Designing a minibinder against GldH

The target is the gliding motility lipoprotein GldH from a Flavobacteriales bacterium.

Target sequence: MKHASIIIRFMCCITLLTSCDPNRVYEENKAIEGDAWKVSEPLNFEAEITDTTQAYNVYLNVRNASHYGYRNLYMLVATTFPNEQVIQDTVQVLLANEAGEWLGSGMGDIWDSQVMWKHAVRFPMAGKYRFRLEQAMRVDPLPFIMEVGIRIEKFERP

Starting binder sequence: FFSLLFAFFSPKDQQIAFKFLQELQNVERKLLEKFRNGDISPEEYRSEMKKELDKIRKKFIKKYPKHKEYYEYQYEYRMKFAKSYLKQ

Modelled complex:
């Protein structure tokens, strides 16, 4: 009876651990000093990729205050591959719909968006990938952007 | 929208795709810098972007037609960004 209860509790703990975020490979968010993002102050992220046969989804994370004055956020994302090749992407992140309603998850004055940047992509080589995120709005510094980040997760076939 | 086609590329085709993307980004970087510095107008930014990216797109499609849809997708994606960027 005691051993069966311990096994049940252990099984429940294992189940919870395996269901928390099983496909996450990397996720990191970085705070923007003063909640005002300067073009001259890009943010850098580093992720290790070991499986070149796995497909992944890559997201850009943004935390903005409700006073953020735009529905979108333009970014430049530079990816440095393990062989030191660099590809720069121009990205538009949508934070609000045309009615001005925030698309992210919010509480009070703070909104969190996780926006798919790359869907079902493979990484062409194993190793360390560096991501440099730079704001590309026509306003500098850009107020009311509080955090930005990257999430990489395994793509599960539907 | 990102293309699943990159995931199916052979190593050689991936190298070609890298070269394509690097050519596009070099144009984008140059024109964005000129626009931010006031060296070209919004109309010049859009017209030169279209002209130069279309040249690169056509070159790669002609030489490497196997992955035509990938090159067209990347071209359209970056043209959509350029148009949106000017309008806010």
């Amino acid at each position: 009876m005691k051993h069966a209860s311990i096994i049940i509790r252990f099984m429940c703990c294992i189940t919870l651990l395996t269901s928390c975020d099983p496909n996450r490979v990397y996720e990191e968010n970085k705070a923007i000093e003063g909640d005002a993002w300067k073009v001259s102050e890009p943010l850098n992220f580093e992720a290790e990729i070991t499986d070149t046969t796995q497909a992944y989804n890559v997201y850009l994370n943004v935390r903005n205050a409700s006073h953020y004055g735009y529905r979108n956020l333009y970014m430049l994302v530079a990816t440095t591959f393990p062989n030191e090749q660099v590809i720069q992407d121009t990205v538009q992140v949508l934070l609000a719909n045309e009615a001005g309603e925030w698309l992210g998850s919010g509480m009070g004055d703070i909104w969190d968006s996780q926006v798919m940047w790359k869907h079902a992509v493979r990484f062409p080589m194993a190793g360390k990938y560096r991501f440099r995120l730079e704001q590309a709005m026509r306003v500098d510094p850009l107020p009311f952007i509080m955090e930005v980040g990257i999430r990489i997760e395994k793509f599960e076939r539907p | 929208f990102f293309s699943l086609l990159f995931a199916f590329f052979s190593p050689k085709d991936q190298q070609i795709a890298f070269k394509f993307l690097q050519e596009l980004q070099n144009v984008e970087r140059k024109l964005l810098e000129k626009f931010r510095n006031g060296d070209i107008s919004p109309e010049e930014y859009r017209s030169e972007m279209k002209k130069e990216l279309d040249k690169i797109r056509k070159k790669f499609i002609k030489k490497y037609p196997k992955h035509k849809e990938y090159y067209e997708y990347q071209y359209e994606y970056r043209m959509k960004f350029a148009k949106s960027y000017l309008k806010q």

Every structure and every change in binding described here is a prediction, not a measurement.

With S3N, Q22N and F81W, is the binder predicted to become less sticky toward the target?

Result: No, stickier. On binder helix 3, F81 rests against target Y74, T90 and V91. Tryptophan keeps these partners, reaches target L76 and A136, and hydrogen-bonds to the V91 backbone. Binder positions 3 and 22 only graze the target before and after, while binder F6 and F18 gain packing on target P124 and M125 respectively. The larger ring with its NH donor is a plausible cause, though it is not tested alone. This variant becomes the parent, the design that the next mutations are made in and compared with.

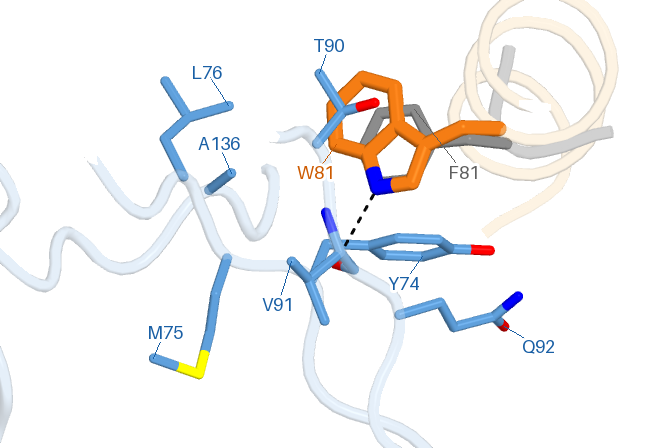
F81W beside target Y74, L76, T90, V91 and A136, with the old side chain gray, the new one orange and target residues blue. In every panel, a dashed line is a polar contact in that particular model; the discussion ignores those that don't recur across predictions.

Would a variant with F6L, A7E and Q14K be expected to bind less well than the parent?

Result: Yes, less well, so the parent stays. In the binder's N-terminal loop, F6 and A7 both lie against target P124. L6 loses that contact, E7 keeps only target R122, and K14 on helix 1 gives up a faint touch on P124. Proline offers a nonpolar surface, and uncovering it may contribute to the loss.

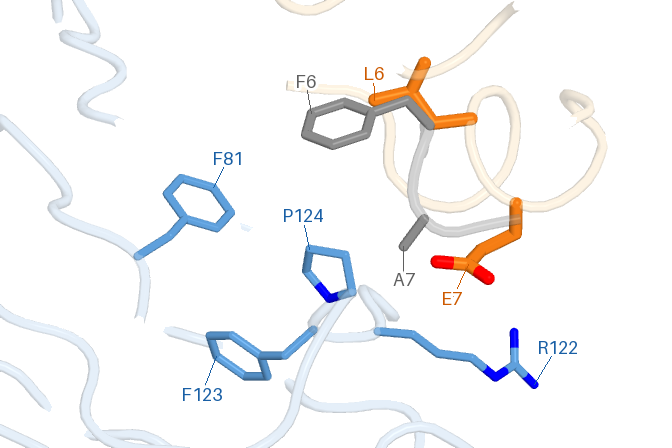
A7E and F6L with target F81, R122, F123 and P124.

Are F8Q, Q15L and R36E together favourable or unfavourable for predicted binding?

Result: Strongly unfavourable, and they are dropped. The variant cannot be placed reliably, so only the old contacts guide us. Binder F8 leans on target R122, binder Q15 brushes target Q85, and binder R36 forms a salt bridge with target E134. A glutamate at 36 would probably turn that attraction into repulsion.

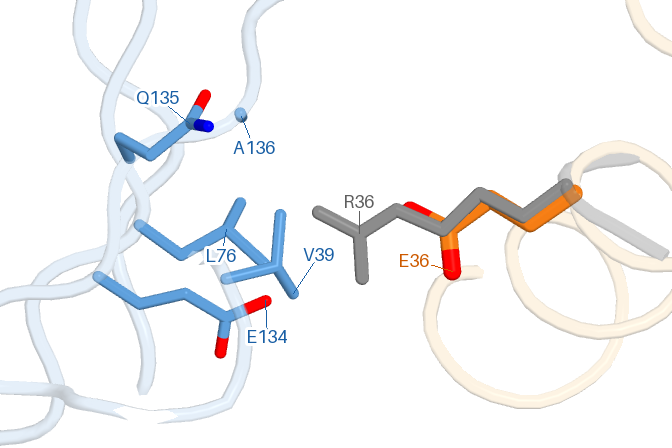
R36E, laid onto the parent's pose, with target V39, L76, E134, Q135 and A136.

Is the version with F1H, L4A and F8A a better predicted binder than the parent?

Result: No, a poorer one, and it is set aside. In the parent, F1 skims target H119, L4 nestles against target F81, K118, V121 and F123, and F8 covers target R122. None of the replacements holds a lasting contact. Stripping so much hydrophobic surface from the loop at once likely loosens it.

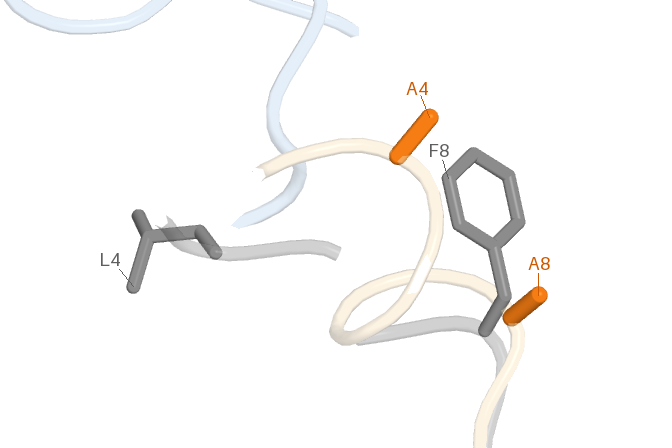
L4A and F8A, with the old binder laid onto the new pose and no target residue near enough to draw.

What is your verdict on L21M: a help, a hindrance or neither for modelled binding?

Result: A help, and this becomes the parent. On helix 1, both leucine and methionine press against target I87. Nearby, binder N22 and R29 gain hydrogen bonds to target Q85 and Q88, although R29 also approaches the like-charged target R132. The more flexible methionine may let the helix settle better, but its own contacts do not explain the gain.

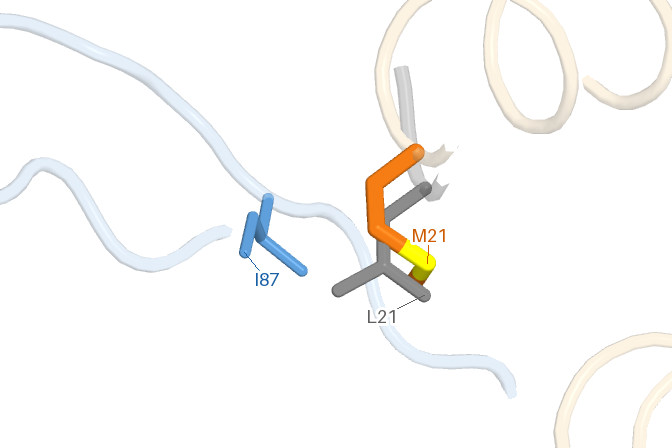
L21M beside target I87.

Imagine the parent changed only by L5Y, R36S and Y85F. How would its predicted affinity compare?

Result: Much lower, with no dependable pose, so the parent stands. Binder L5 has no stable partner, but serine at 36 cannot keep the salt bridge to target E134. Binder Y85 lies against target Y74 and R138 and hydrogen-bonds to the target A136 backbone, and phenylalanine lacks the hydroxyl for that bond. Either polar loss could matter.

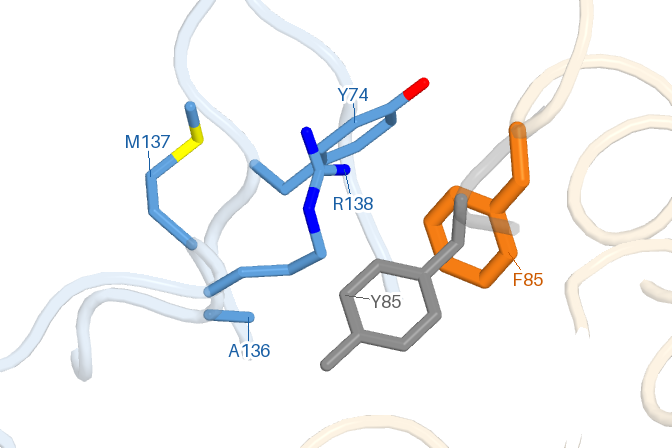
Y85F with target Y74, A136, M137 and R138.

Do F1Y, F6S and L86Q make the binder less sticky in the prediction?

Result: Yes, less sticky, and they are not kept. Binder F6 covers a hydrophobic patch of target F81, I87 and P124, whereas the small, polar serine merely brushes target R122. Position 1 leaves target H119, and position 86 loses its backbone hydrogen bond to target R138. Both ends of the binder lose contacts, so the blame cannot be assigned.

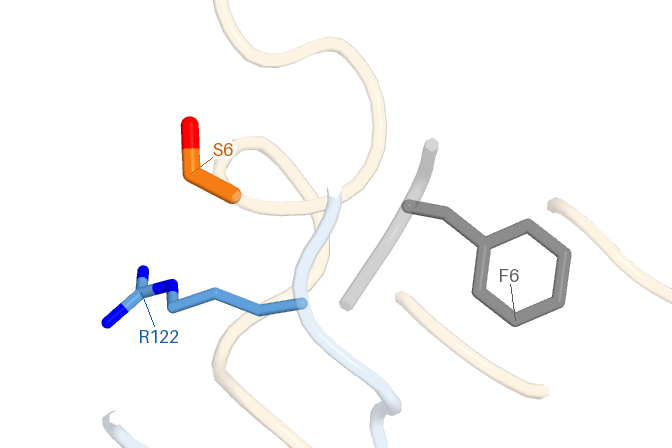
F6S near target R122, with the old binder laid onto the new pose.

Would the F35Y variant be predicted to bind less well than the parent?

Result: Yes, less well, so F35 stays. This helix 1 ring rests on target R138, and tyrosine keeps the packing while adding a hydrogen bond to it. However, binder L86 loses its backbone bond to the same arginine, and binder W81 leaves target A136. The new bond seems to come at the price of existing contacts.

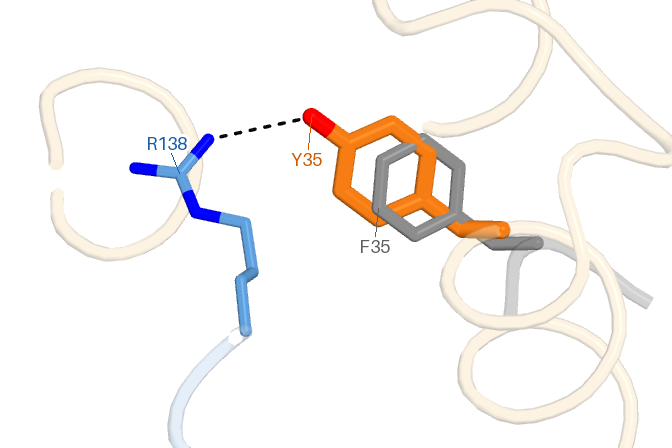
F35Y beside target R138.

Is A7G favourable or unfavourable for computed binding?

Result: Neither; it looks neutral, and the parent is retained. The loop alanine sits against target R122 and P124, which glycine only grazes, so its methyl group appears dispensable. The hydrogen bonds from binder N22 and R29 to target Q85 and Q88 also vanish, along with R29's approach to target R132. These changes may be minor or may cancel.

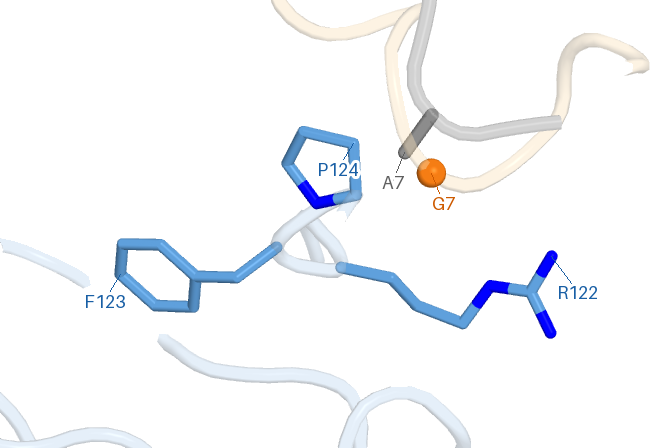
A7G with target R122, F123 and P124.

Is the Y85T version expected to be a better binder than the parent?

Result: No, a far poorer one, and Y85 stays. From helix 3, the tyrosine spans target Y74 and R138 and bonds to the target A136 backbone. Threonine hardly reaches Y74, and binder R29 also loses its links to target Q88 and E134. This step isolates position 85 and suggests that a hydroxyl is of little use there without the ring's reach and surface.

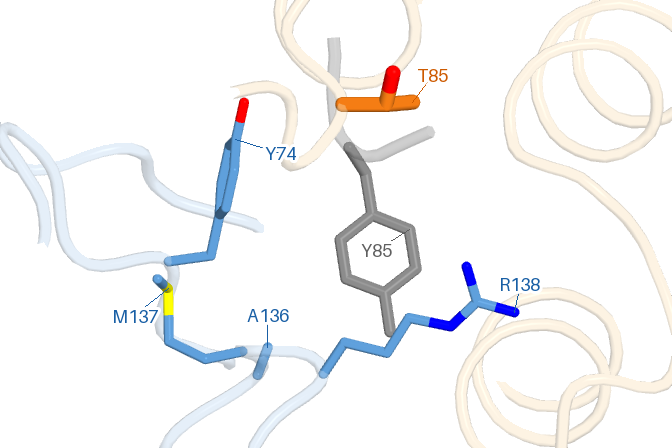
Y85T with target Y74, A136, M137 and R138.

Are A7V, Q14Y and Y77M a help, a hindrance or neither for predicted binding?

Result: A large hindrance, and they are discarded. Binder Y14 gains packing on target P124, but V7 loses alanine's contacts with target R122 and P124, and neighbouring loop contacts go too. On helix 3, Y77 hydrogen-bonds to the backbone of target T90, while methionine has no hydroxyl and finds no partner. That lost bond is one plausible cause.

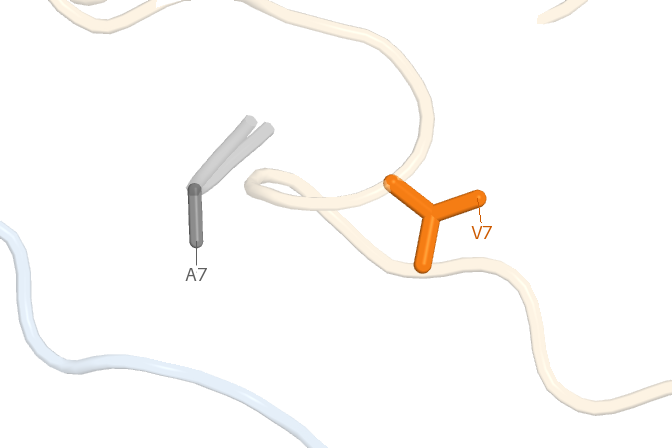
A7V, with the old binder laid onto the new pose and no target residue near enough to draw.

Suppose the parent acquires F1L, E28S and R29H. Where would its modelled affinity lie?

Result: Far lower, so the parent is unchanged. On helix 1, H29 keeps arginine's hydrogen bond to target Q88 and avoids the like charge of target R132, but being shorter and mostly neutral it loses the salt bridge to target E134. Position 1 leaves target H119, and position 28 loses faint contacts with target Q88 and T90. The salt bridge may matter, though the contacts do not clearly explain so large a drop.

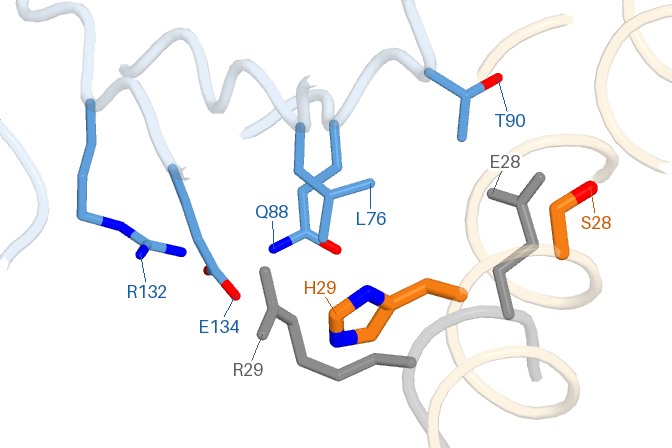
R29H and E28S with target L76, Q88, T90, R132 and E134.

With E28S, F35Q and W81F, should we expect a less sticky binder?

Result: Yes, much less sticky in the prediction, and the variant is dropped with no trustworthy pose. Binder E28 is marginal to the interface, but F35 supplies a ring against target R138. Phenylalanine at 81 cannot donate tryptophan's hydrogen bond to target V91 and offers less surface. This fits a role for both rings without separating them.

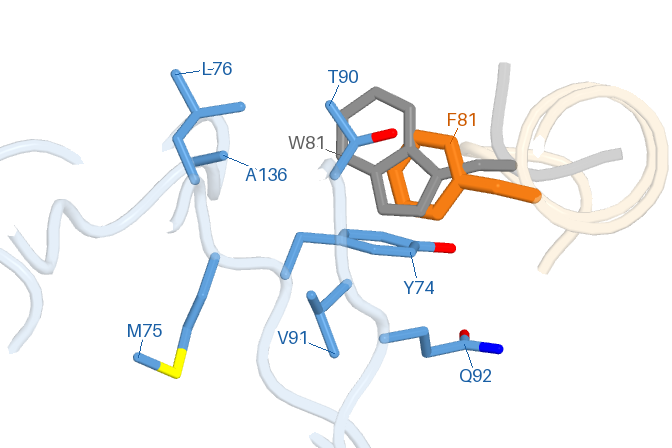
W81F with target Y74, L76, T90, V91 and A136.

Would N3G, F18K and R29H weaken predicted binding relative to the parent?

Result: Yes, greatly, and none is carried forward. No reliable complex emerges. Binder N3 has no regular partner, but F18 on helix 1 sits among target F81, Q85, I87 and M125. Lysine would bring a charge into this largely nonpolar patch, probably at a cost, while R29H again removes the arginine that pairs with target E134.

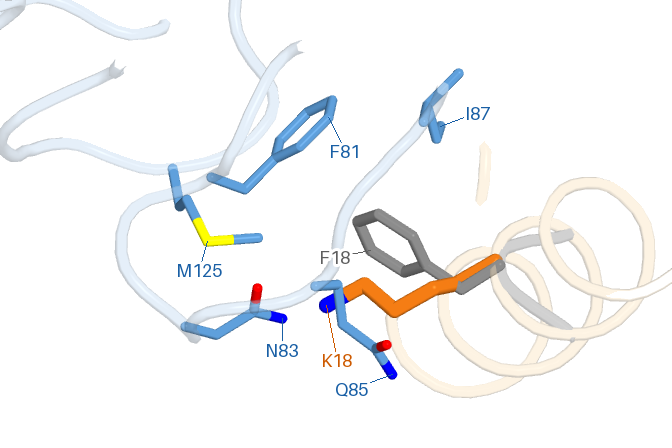
F18K, laid onto the parent's pose, with target F81, N83, Q85, I87 and M125.

Is the combination of Q25M, R36K and W81H favourable or unfavourable for modelled binding?

Result: Very unfavourable, with the pose left uncertain, so the parent remains. Binder Q25 hydrogen-bonds to the backbone of target V86 and Q88 through an amide that methionine lacks. Histidine at 81 would cover less of the surface around target Y74 and L76, and lysine at 36 keeps the charge facing target E134 but changes its geometry. All three could contribute.

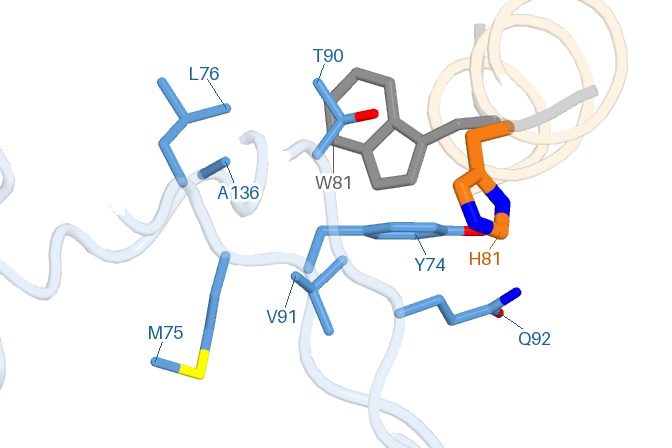
W81H, laid onto the parent's pose, with target Y74, L76, T90, V91 and A136.

Do R29L, R36K and R78Y give a better predicted binder than the parent?

Result: No, a poorer one, which is not kept. In the parent, R29 and R36 pair with target E134, and R78 on helix 3 pairs with target D89. The variant sits differently: L29 meets target R138, K36 has no lasting partner, and Y78 skims target Y70 and V139. The arginines together may help set the binder's orientation.

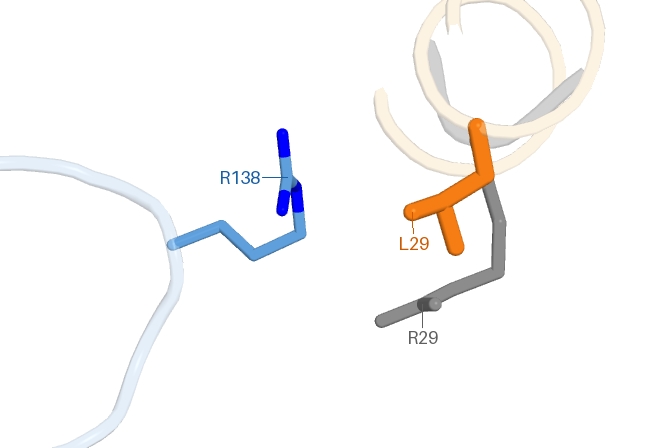
R29L near target R138, with the old binder laid onto the new pose.

Picture a binder differing from the parent only by L4S, L5A and S84D. How would its computed affinity compare?

Result: Higher, and these mutations are kept. In this parent, neither loop leucine holds a steady contact. A5 stays free, but S4 hydrogen-bonds to the backbone of target A120 and rests on target V121. On helix 3, D84 keeps the backbone bond to target Y74 but loses serine's side-chain bonds to target Y74 and Q92, and binder F6 leaves target F81 and I87. The new loop bond may outweigh these losses, although this step isolates no single mutation.

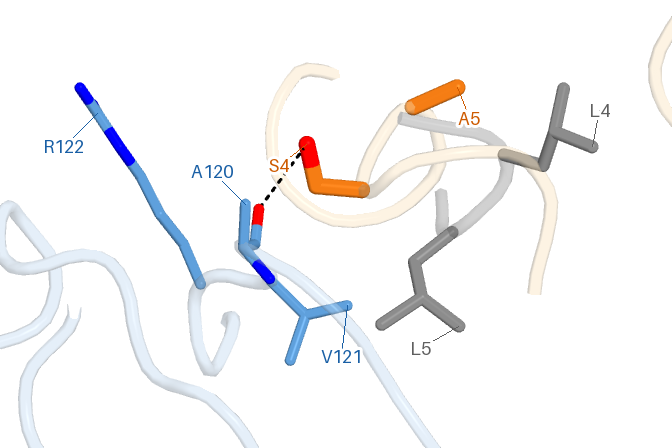
L4S and L5A near target A120, V121 and R122, with the old binder laid onto the new pose.

That variant is the best design overall. It carries S3N, L4S, L5A, L21M, Q22N, F81W and S84D, has a confidently modelled interface, and is predicted to bind far better than the start.

Final binder sequence: FFNSAFAFFSPKDQQIAFKFMNELQNVERKLLEKFRNGDISPEEYRSEMKKELDKIRKKFIKKYPKHKEYYEYQYEYRMKWAKDYLKQ

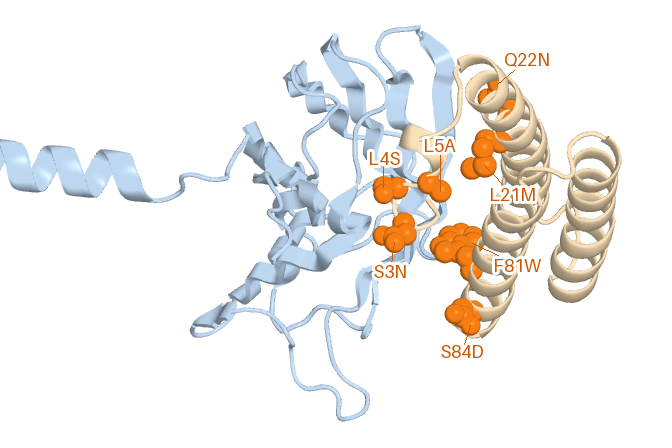
The final complex, with the target pale blue, the binder pale orange and the side chains that differ from the start as orange spheres.

What, then, does this target want? The predictions favour side chains that cover its strands while hydrogen-bonding to its backbone. On binder helix 3, that means tryptophan at 81 for target V91 and its neighbours, tyrosine at 85 for target Y74, A136 and R138, and tyrosine at 77 for target T90. Of these, only position 85 is tested alone. On helix 1, they favour nonpolar F18 and M21 around target I87, the Q25 amide along the target backbone, and phenylalanine at 35 against target R138. Binder arginines at 36 and 78 suit the acidic target E134 and D89. The best loop combines S4, bonded to target A120, with F6 and F8 against target P124 and R122.

The predictions argue against shrinking the helix 3 aromatics, putting a charge at 18, replacing the arginines at 29, 36 and 78, or stripping the loop of its rings, although most of that evidence comes from combined mutations. They also disfavour tyrosine at 35, where an added hydrogen bond comes with weaker predicted binding.